# Fitting a minibinder to a winged helix-turn-helix regulator

A tyrosine on a target helix stood out at this site, touched by five residues of the starting binder. The target was a winged helix-turn-helix transcriptional regulator, or possibly one domain of it, from a Candidatus Woesearchaeota archaeon. All structures and binding effects here were computed, not measured, and may be mistaken.

Target sequence: MTETLRSRIIGLLATDLSKFYSISDVAKRLGVAYSHAHKFIQELAEQGIITIEKVGNVSVCRLNLKEQMTLAHLSMIEYKKTAEWKKKNPQGAKVIEKVEAVKEKVHCVLVKNNNVIIVVPEGERPDMTIFRNRSVINAEQLRKNRDYYKDAVVVHGAEKYWSLLT

Starting minibinder, 84 residues: MSNRELLRFVQLALKKSKGGRYSKAVSKALAGPPRDNRDLIARYRKVLDSGKLNREQRELVREVIELLEEEERERERERERERQ

Modelled complex:
């Protein structure tokens, strides 16, 4: 499947939702001409998918998480990541079934390596022993350690996950 | 991310697209639970071909269709491996 430059820009900005990238940074990281990156970034900004701000003399951009079109593109990225994780992990289907059993008790569920990371509401300690290799954390721990969790796959509760990080 | 969660975000984005149109015909075409991915792909193709979507909406729908079609191709490869 060939990714468009539009999709590649969204994917790059999605790697760190809190980071501002200059238009030049985007062009360099994607290996494309500055004029091509600029054109598509302006298009995405007109659509409301990214915001562009001046910081000093530099124009920087980031994903607009308030826009529903942005969330749809992020959901496609997470869906693809989940599909790839399931292909590489034979136990993945069992993990997803177990998540269904507890999903009403938790904010979101992530997976990293073979560890199931369960993000629970503040002050709650639900029984998660159904998962053998697990970590139970709250929103504060998630935010404090966001660099560690950036490459995890969000298997449940992506909207809540995104809201907890902003 | 589940298939249900993905499709919910896609439909909300189509409904709330800036400068876009979300006609009753589009809403009706996507209403109700799909029987399977092939049914879902067919519904989104009808919406794409309807002329009712703006560029932004069409780009999103094309990506959804491609994602679902790749999933169906992968199921076919898996069935083939199981016969061996």
């Amino acid at each position: 499947m060939t990714e468009t430059l539009r999709s590649r820009i969204i994917g790059l900005l999605a790697t760190d939702l809190s980071k501002f990238y200059s238009i030049s940074d985007v062009a360099k990281r994607l290996g494309v001409a500055y004029s091509h990156a600029h054109k598509f970034i302006q298009e995405l900004a007109e659509q409301g998918i990214i915001t562009i701000e001046k910081v000093g003399n530099v124009s920087v951009c980031r994903l607009n998480l308030k826009e529903q079109m942005t969330l749809a593109h992020l959901s496609m990225i997470e869906y693809k990541k989940t599909a790839e994780w399931k292909k590489k992990n034979p136990q993945g289907a069992k993990v997803i079934e177990k998540v269904e059993a507890v999903k009403e008790k938790v904010h979101c569920v992530l997976v990293k390596n073979n560890n199931v990371i369960i993000v629970v509401p503040e002050g709650e300690r639900p029984d998660m022993t159904i998962f053998r290799n697990r970590s139970v954390i709250n929103a504060e721990q998630l935010r404090k350690n966001r660099d560690y969790y950036k490459d995890a796959v969000v298997v449940h509760g992506a909207e809540k996950y995104w809201s907890l990080l902003t | 991310m589940s298939n249900r969660e993905l499709l919910r975000f896609v439909q909300l984005a189509l409904k709330k697209s800036k400068g876009g149109r979300y006609s009753k015909a589009v809403s009706k075409a996507l209403a109700g639970p799909p029987r399977d991915n092939r049914d879902l792909i067919a519904r989104y193709r009808k919406v794409l071909d309807s002329g009712k979507l703006n560029r932004e909406q069409r780009e999103l729908v094309r990506e959804v269709i491609e994602l679902l079609e790749e999933e169906e191709r992968e199921r076919e490869r898996e069935r083939e491996r199981e016969r061996q």

The binder's helices 1 and 4 met that tyrosine, Y79, and a nonpolar patch formed by the target's M69, A72 and M76. Each step mutated the binder and was compared with the best design so far.

## Step 1: N3I+E56A+E59N

This combination was predicted to be helpful and was carried forward. On helix 1, I3 kept the contact with the target's Y79, now through a nonpolar side chain suited to an aromatic ring. On helix 4, A56 still lay against the target's Q47, while N59 touched its R6 without the former salt bridge. The binder's L60 also reached the target's H73. Shedding two acids near the target's E43 may have helped, but no mutation could be credited alone.

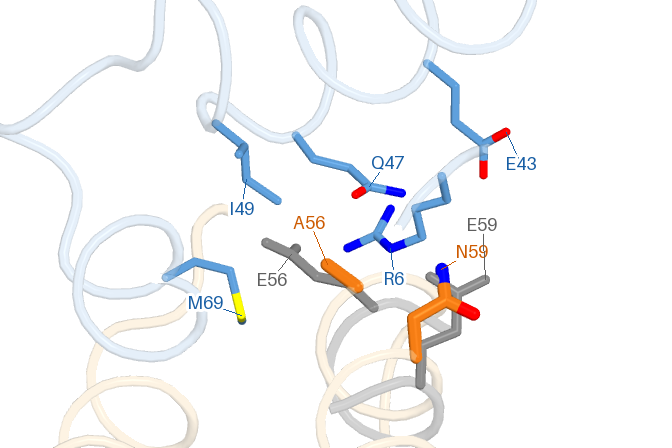
E56A and E59N near the target's R6, E43 and Q47, with old side chains gray, new ones orange and target residues blue. Here and below, any dashes link polar atoms that lie close in one sampled model; a bond that most other predictions lack is treated as absent in the text.

## Step 2: I3L+R55G+E74F

The prediction for these mutations was harmful. L3 still touched the target's Y79, and position 55 on helix 4 barely reached the target as either arginine or glycine. Farther along that helix, F74 lost glutamate's salt bridge to the target's K87 and found no lasting replacement. That loss, or glycine's tendency to loosen helices, may explain the decline.

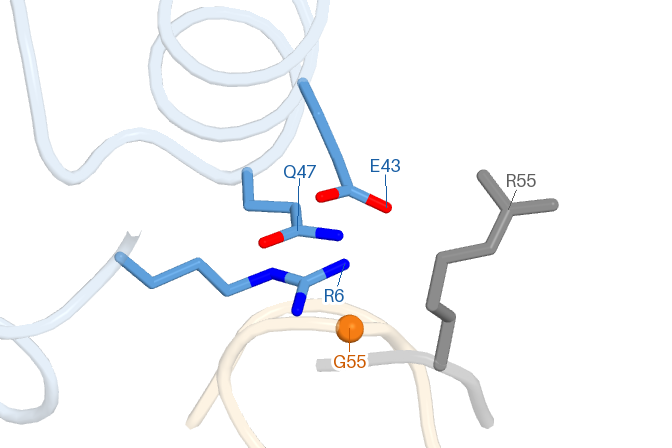
R55G beside the target's R6, E43 and Q47.

## Step 3: R21E+R55D+N59E

Adding these acids was predicted to be harmful. Loop position 21 made no stable contact before or after, and D55 only grazed the target's Q47. E59 touched the target's R6 without recovering the original salt bridge. The extra negative charge may have sat poorly near the target's E43.

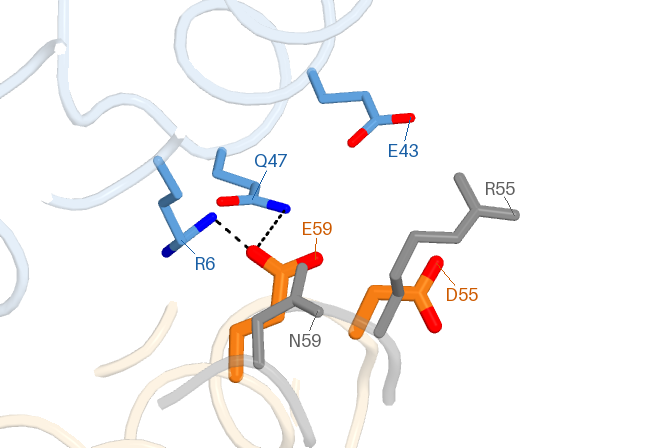
N59E and R55D with the target's R6, E43 and Q47.

## Step 4: A56L+L60Y+E66K

This step was predicted to be very harmful. L56 extended beyond the target's Q47 to L44, I49 and H73. Y60 kept leucine's partners and added a hydrogen bond to the target's A72 backbone, while K66 made no lasting contact. However, the binder's N59, L67 and E71 lost their packing on the target's R6, K80 and Y79, respectively. The larger side chains may have shifted helix 4, gaining contacts locally at a cost elsewhere.

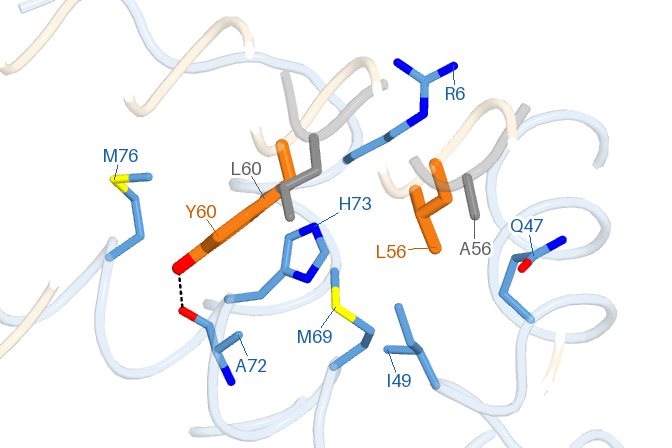
L60Y and A56L among the target's Q47, I49, M69, A72, H73 and M76.

## Step 5: K18P+R55K+E63D

These mutations were predicted to be harmless but brought no clear gain, so they were not kept. In the loop, P18 lost lysine's faint contacts. K55 formed a salt bridge with the target's E43. On helix 4, D63 stayed against the target's M76 while adding a salt bridge to R6 and a hydrogen bond to S7. Complementary charges did not guarantee improvement, perhaps because exposed charges already interact well with water.

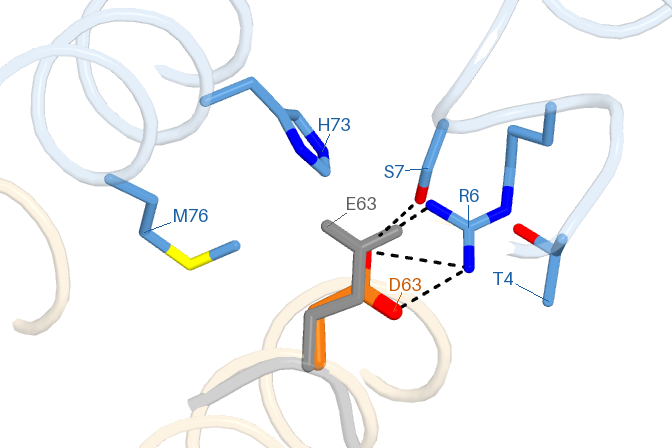
E63D near the target's R6, S7 and M76.

## Step 6: E5V+A56T+E63S

A strongly harmful effect was predicted here. V5, on helix 1, barely reached the target. T56 hydrogen-bonded to the target's Q47 and added packing on I49 and M69, but the short S63 largely gave up the target's M76. The binder's M1 also lost its contacts with the target's S75, E78 and T82. These losses plausibly outweighed threonine's gains.

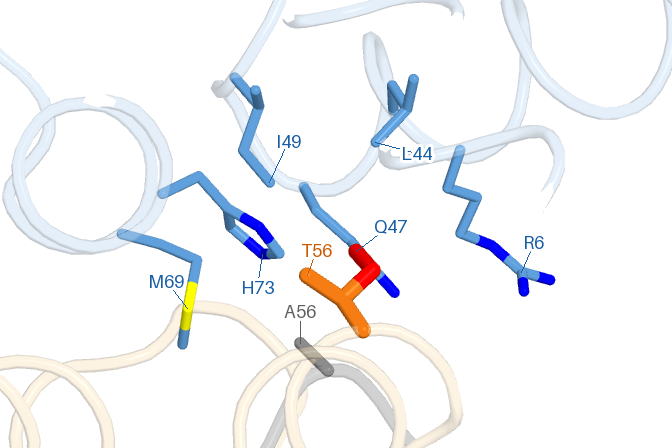
A56T beside the target's Q47, I49 and M69.

## Step 7: L12N+L60I+E66K

The three together were predicted to be harmful. On helix 1, L12 had rested on the target's Q68, which the polar N12 only brushed. I60 retained all of leucine's partners, and K66 remained marginal. The binder's M1 came away from the target's S75, E78 and Y79, so weaker packing at both ends of helix 1 was a possible cause.

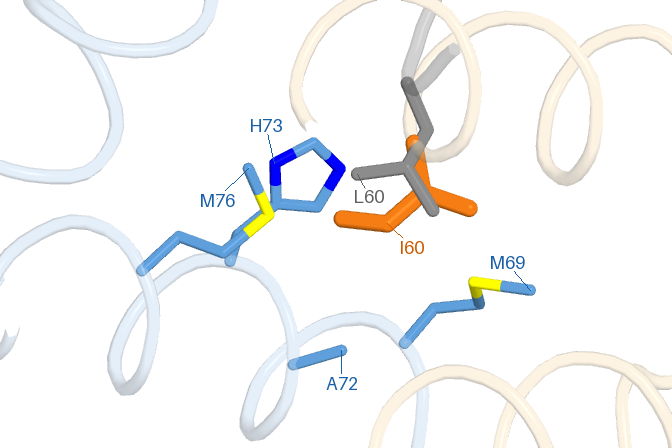
L60I against the target's M69, A72, H73 and M76.

## Step 8: M1Q+L60H+E66I

This set was predicted to be severely harmful. At the binder's N-terminus, Q1 lost methionine's contact with the target's S75 but added hydrogen bonds to the backbone of V155, G157 and A158. H60 lost the target's H73, and I66 had no stable partner. Polar groups pay to shed water, so glutamine and histidine may have been poor substitutes for nonpolar packing.

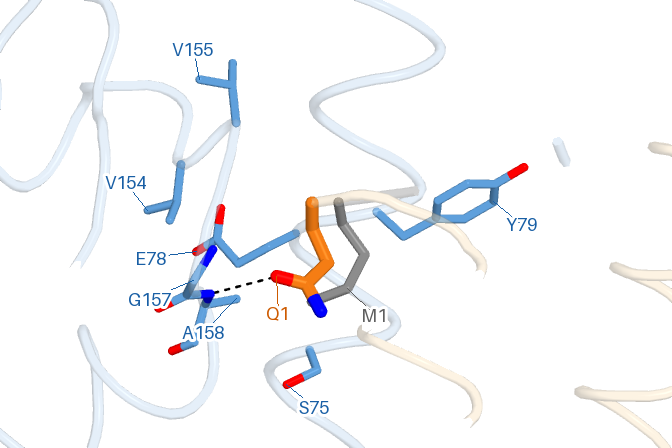
M1Q near the target's S75, E78, Y79, V155, G157 and A158.

## Step 9: F9A+E63D+V64H

The model predicted this step to be helpful, and it became the best design so far. On helix 1, F9 had touched the target's L71, S75, E159 and W162, whereas A9 simply rested on A72. D63 again paired with the target's R6, and its neighbor H64 packed on the target's M76, which valine had scarcely reached. Removing the large ring may have let the helices settle differently. E63D had brought no clear gain in step 5, which hinted at a role for positions 9 or 64 without isolating either.

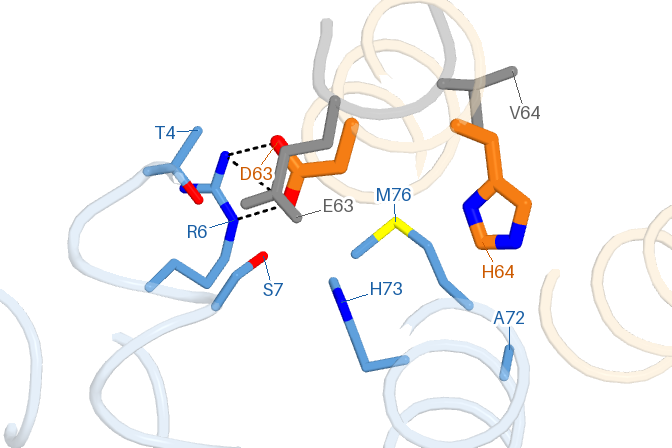
E63D and V64H near the target's R6, H73 and M76.

## Step 10: S50M+N59L+L67V

These changes came out as harmless in the prediction, without enough benefit to be kept. Position 50, on helix 3, made no steady contact either way. L59 touched the target's R6 as asparagine had, and V67 preserved leucine's packing on the target's M76, Y79 and K80. Both helix 4 positions apparently allowed some variation.

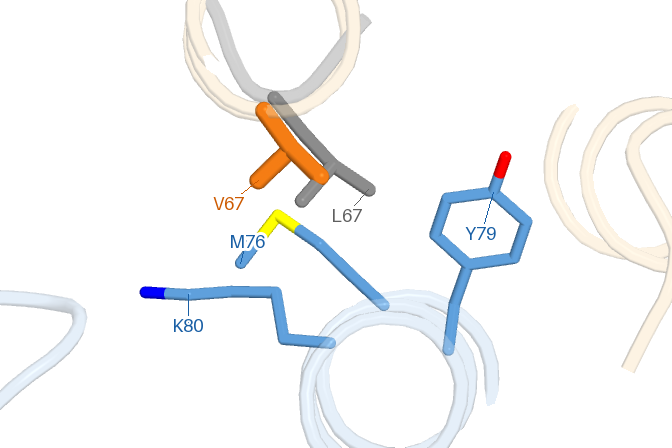
L67V against the target's M76, Y79 and K80.

## Step 11: L12I+A56L+H64V

The predicted effect was harmful. I12 and L56 kept the existing contacts with the target's Q68 and Q47, respectively. Returning to V64 nearly removed that position's packing on the target's M76, and the binder's A9 left the target's A72. This fitted a useful role for H64, although leucine at 56 might also have been too bulky.

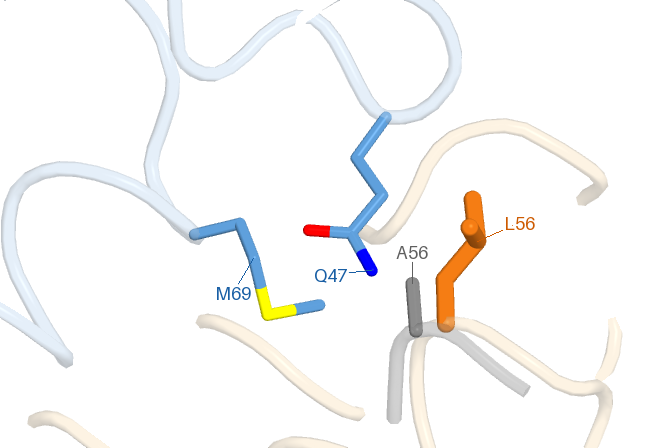
A56L beside the target's Q47 and M69.

## Step 12: K16L+R55Y+N59S

This trio was predicted to be harmful. On helix 1, L16 touched the target's Q68 as lysine had. R55 now formed a salt bridge with the target's E43, and Y55 exchanged it for a hydrogen bond plus packing on Q47. The smaller S59 barely reached the target's R6. Weaker contact with these charged residues may have contributed.

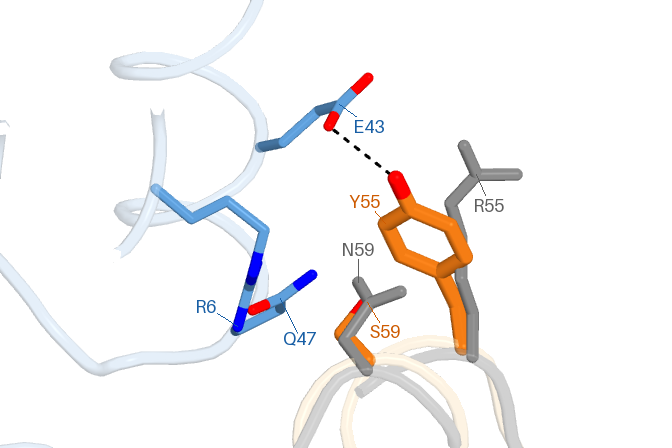
R55Y and N59S with the target's R6, E43 and Q47.

## Step 13: Q57A+N59K+E66V

Modelling judged these mutations harmful. Position 57, on helix 4, only skimmed the target's M69 before and after, while V66 lost glutamate's packing on the target's M1. K59 placed a positive charge beside the target's R6, making repulsion a plausible explanation.

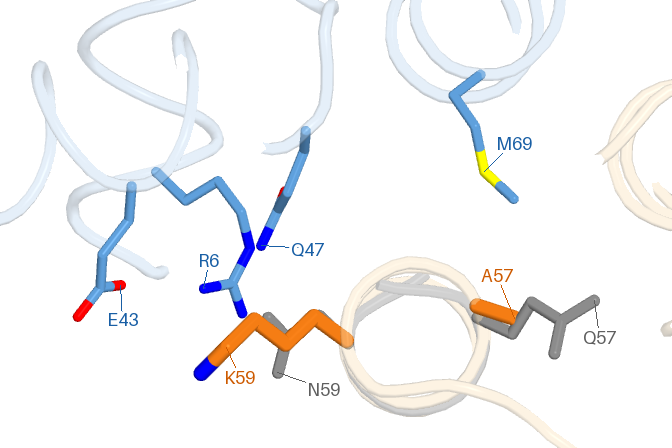
N59K and Q57A near the target's R6, E43 and M69.

## Step 14: A9Y+A13F+K16G

This combination was predicted to be highly harmful. The binder's A9 had rested on the target's A72, A13 on Q68 and M69, and K16 on Q68. Afterward, no reliable binding arrangement emerged, so new contacts could not be read. Two large rings may have crowded this close-fitting face, and glycine may have weakened helix 1.

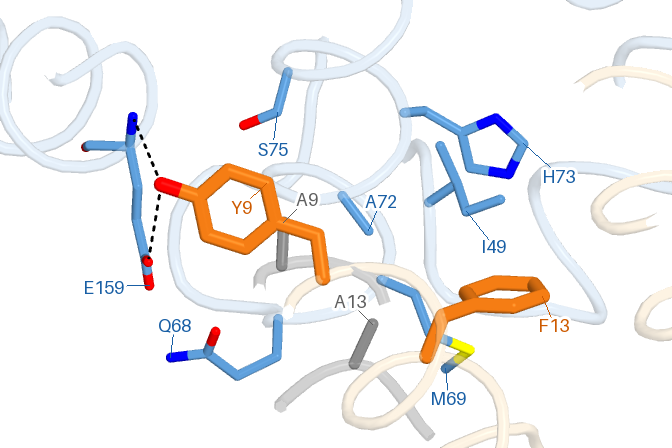
A9Y and A13F near the target's Q68, M69 and A72.

## Step 15: K18S+N59D+E66I

The step was predicted to be harmless, leaving the best design so far in place. S18, like lysine, only grazed the target's E67, and I66 traded the target's M1 for T2. D59 gained a salt bridge to the target's R6 and a hydrogen bond to Q47, but also approached the negative E43. Attraction and repulsion may have cancelled.

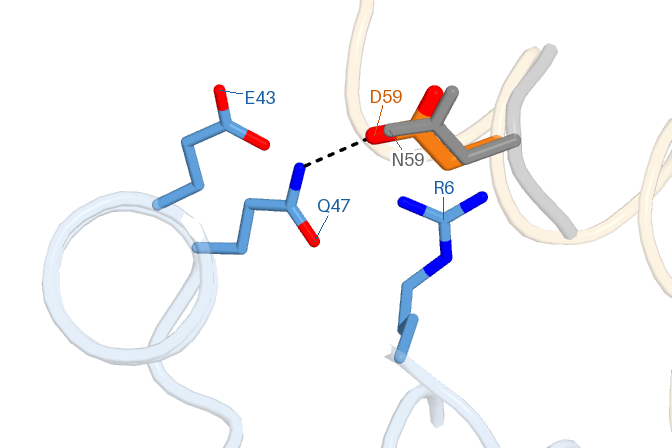
N59D among the target's R6, E43 and Q47.

## The resulting design

The overall best came from step 9 and carried N3I+F9A+E56A+E59N+E63D+V64H. It was predicted to bind far better than the starting design, with a confidently modelled interface.

Final sequence: MSIRELLRAVQLALKKSKGGRYSKAVSKALAGPPRDNRDLIARYRKVLDSGKLNRAQRNLVRDHIELLEEEERERERERERERQ

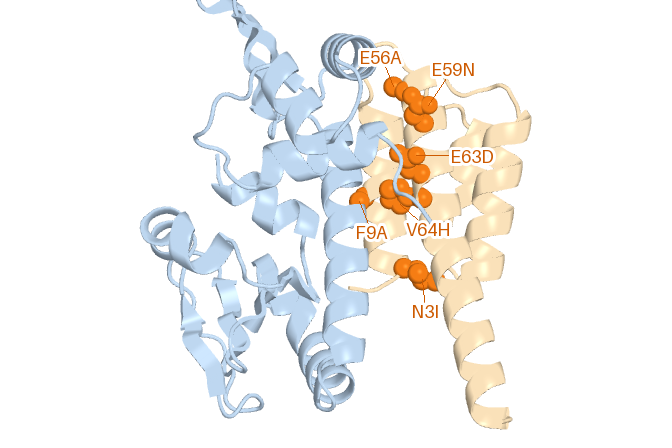
The final complex, with the target pale blue, the binder pale orange and side chains that differ from the start as orange spheres.

## What this target wanted

The predictions favored nonpolar packing around the target's Y79, from binder M1, I3, L6 and leucine or valine at 67, alongside a hydrogen bond from E71. Over the target's M69, A72, H73 and M76, they favored L60 and H64, with small alanines at 9 and 13. L12 covered the target's Q68, and another alanine, at 56, suited its Q47.

At the edges, the favored design matched charges: binder R55 with the target's E43, D63 with R6, and E74 with K87. Binder position 59 tolerated asparagine, leucine or aspartate.

The predictions argued against added bulk at binder positions 56 and 60, paired aromatic rings at 9 and 13, polar replacements for M1, L12 or L60, and positive charge beside the target's R6. Because mutations always came in groups, these preferences remained inferences.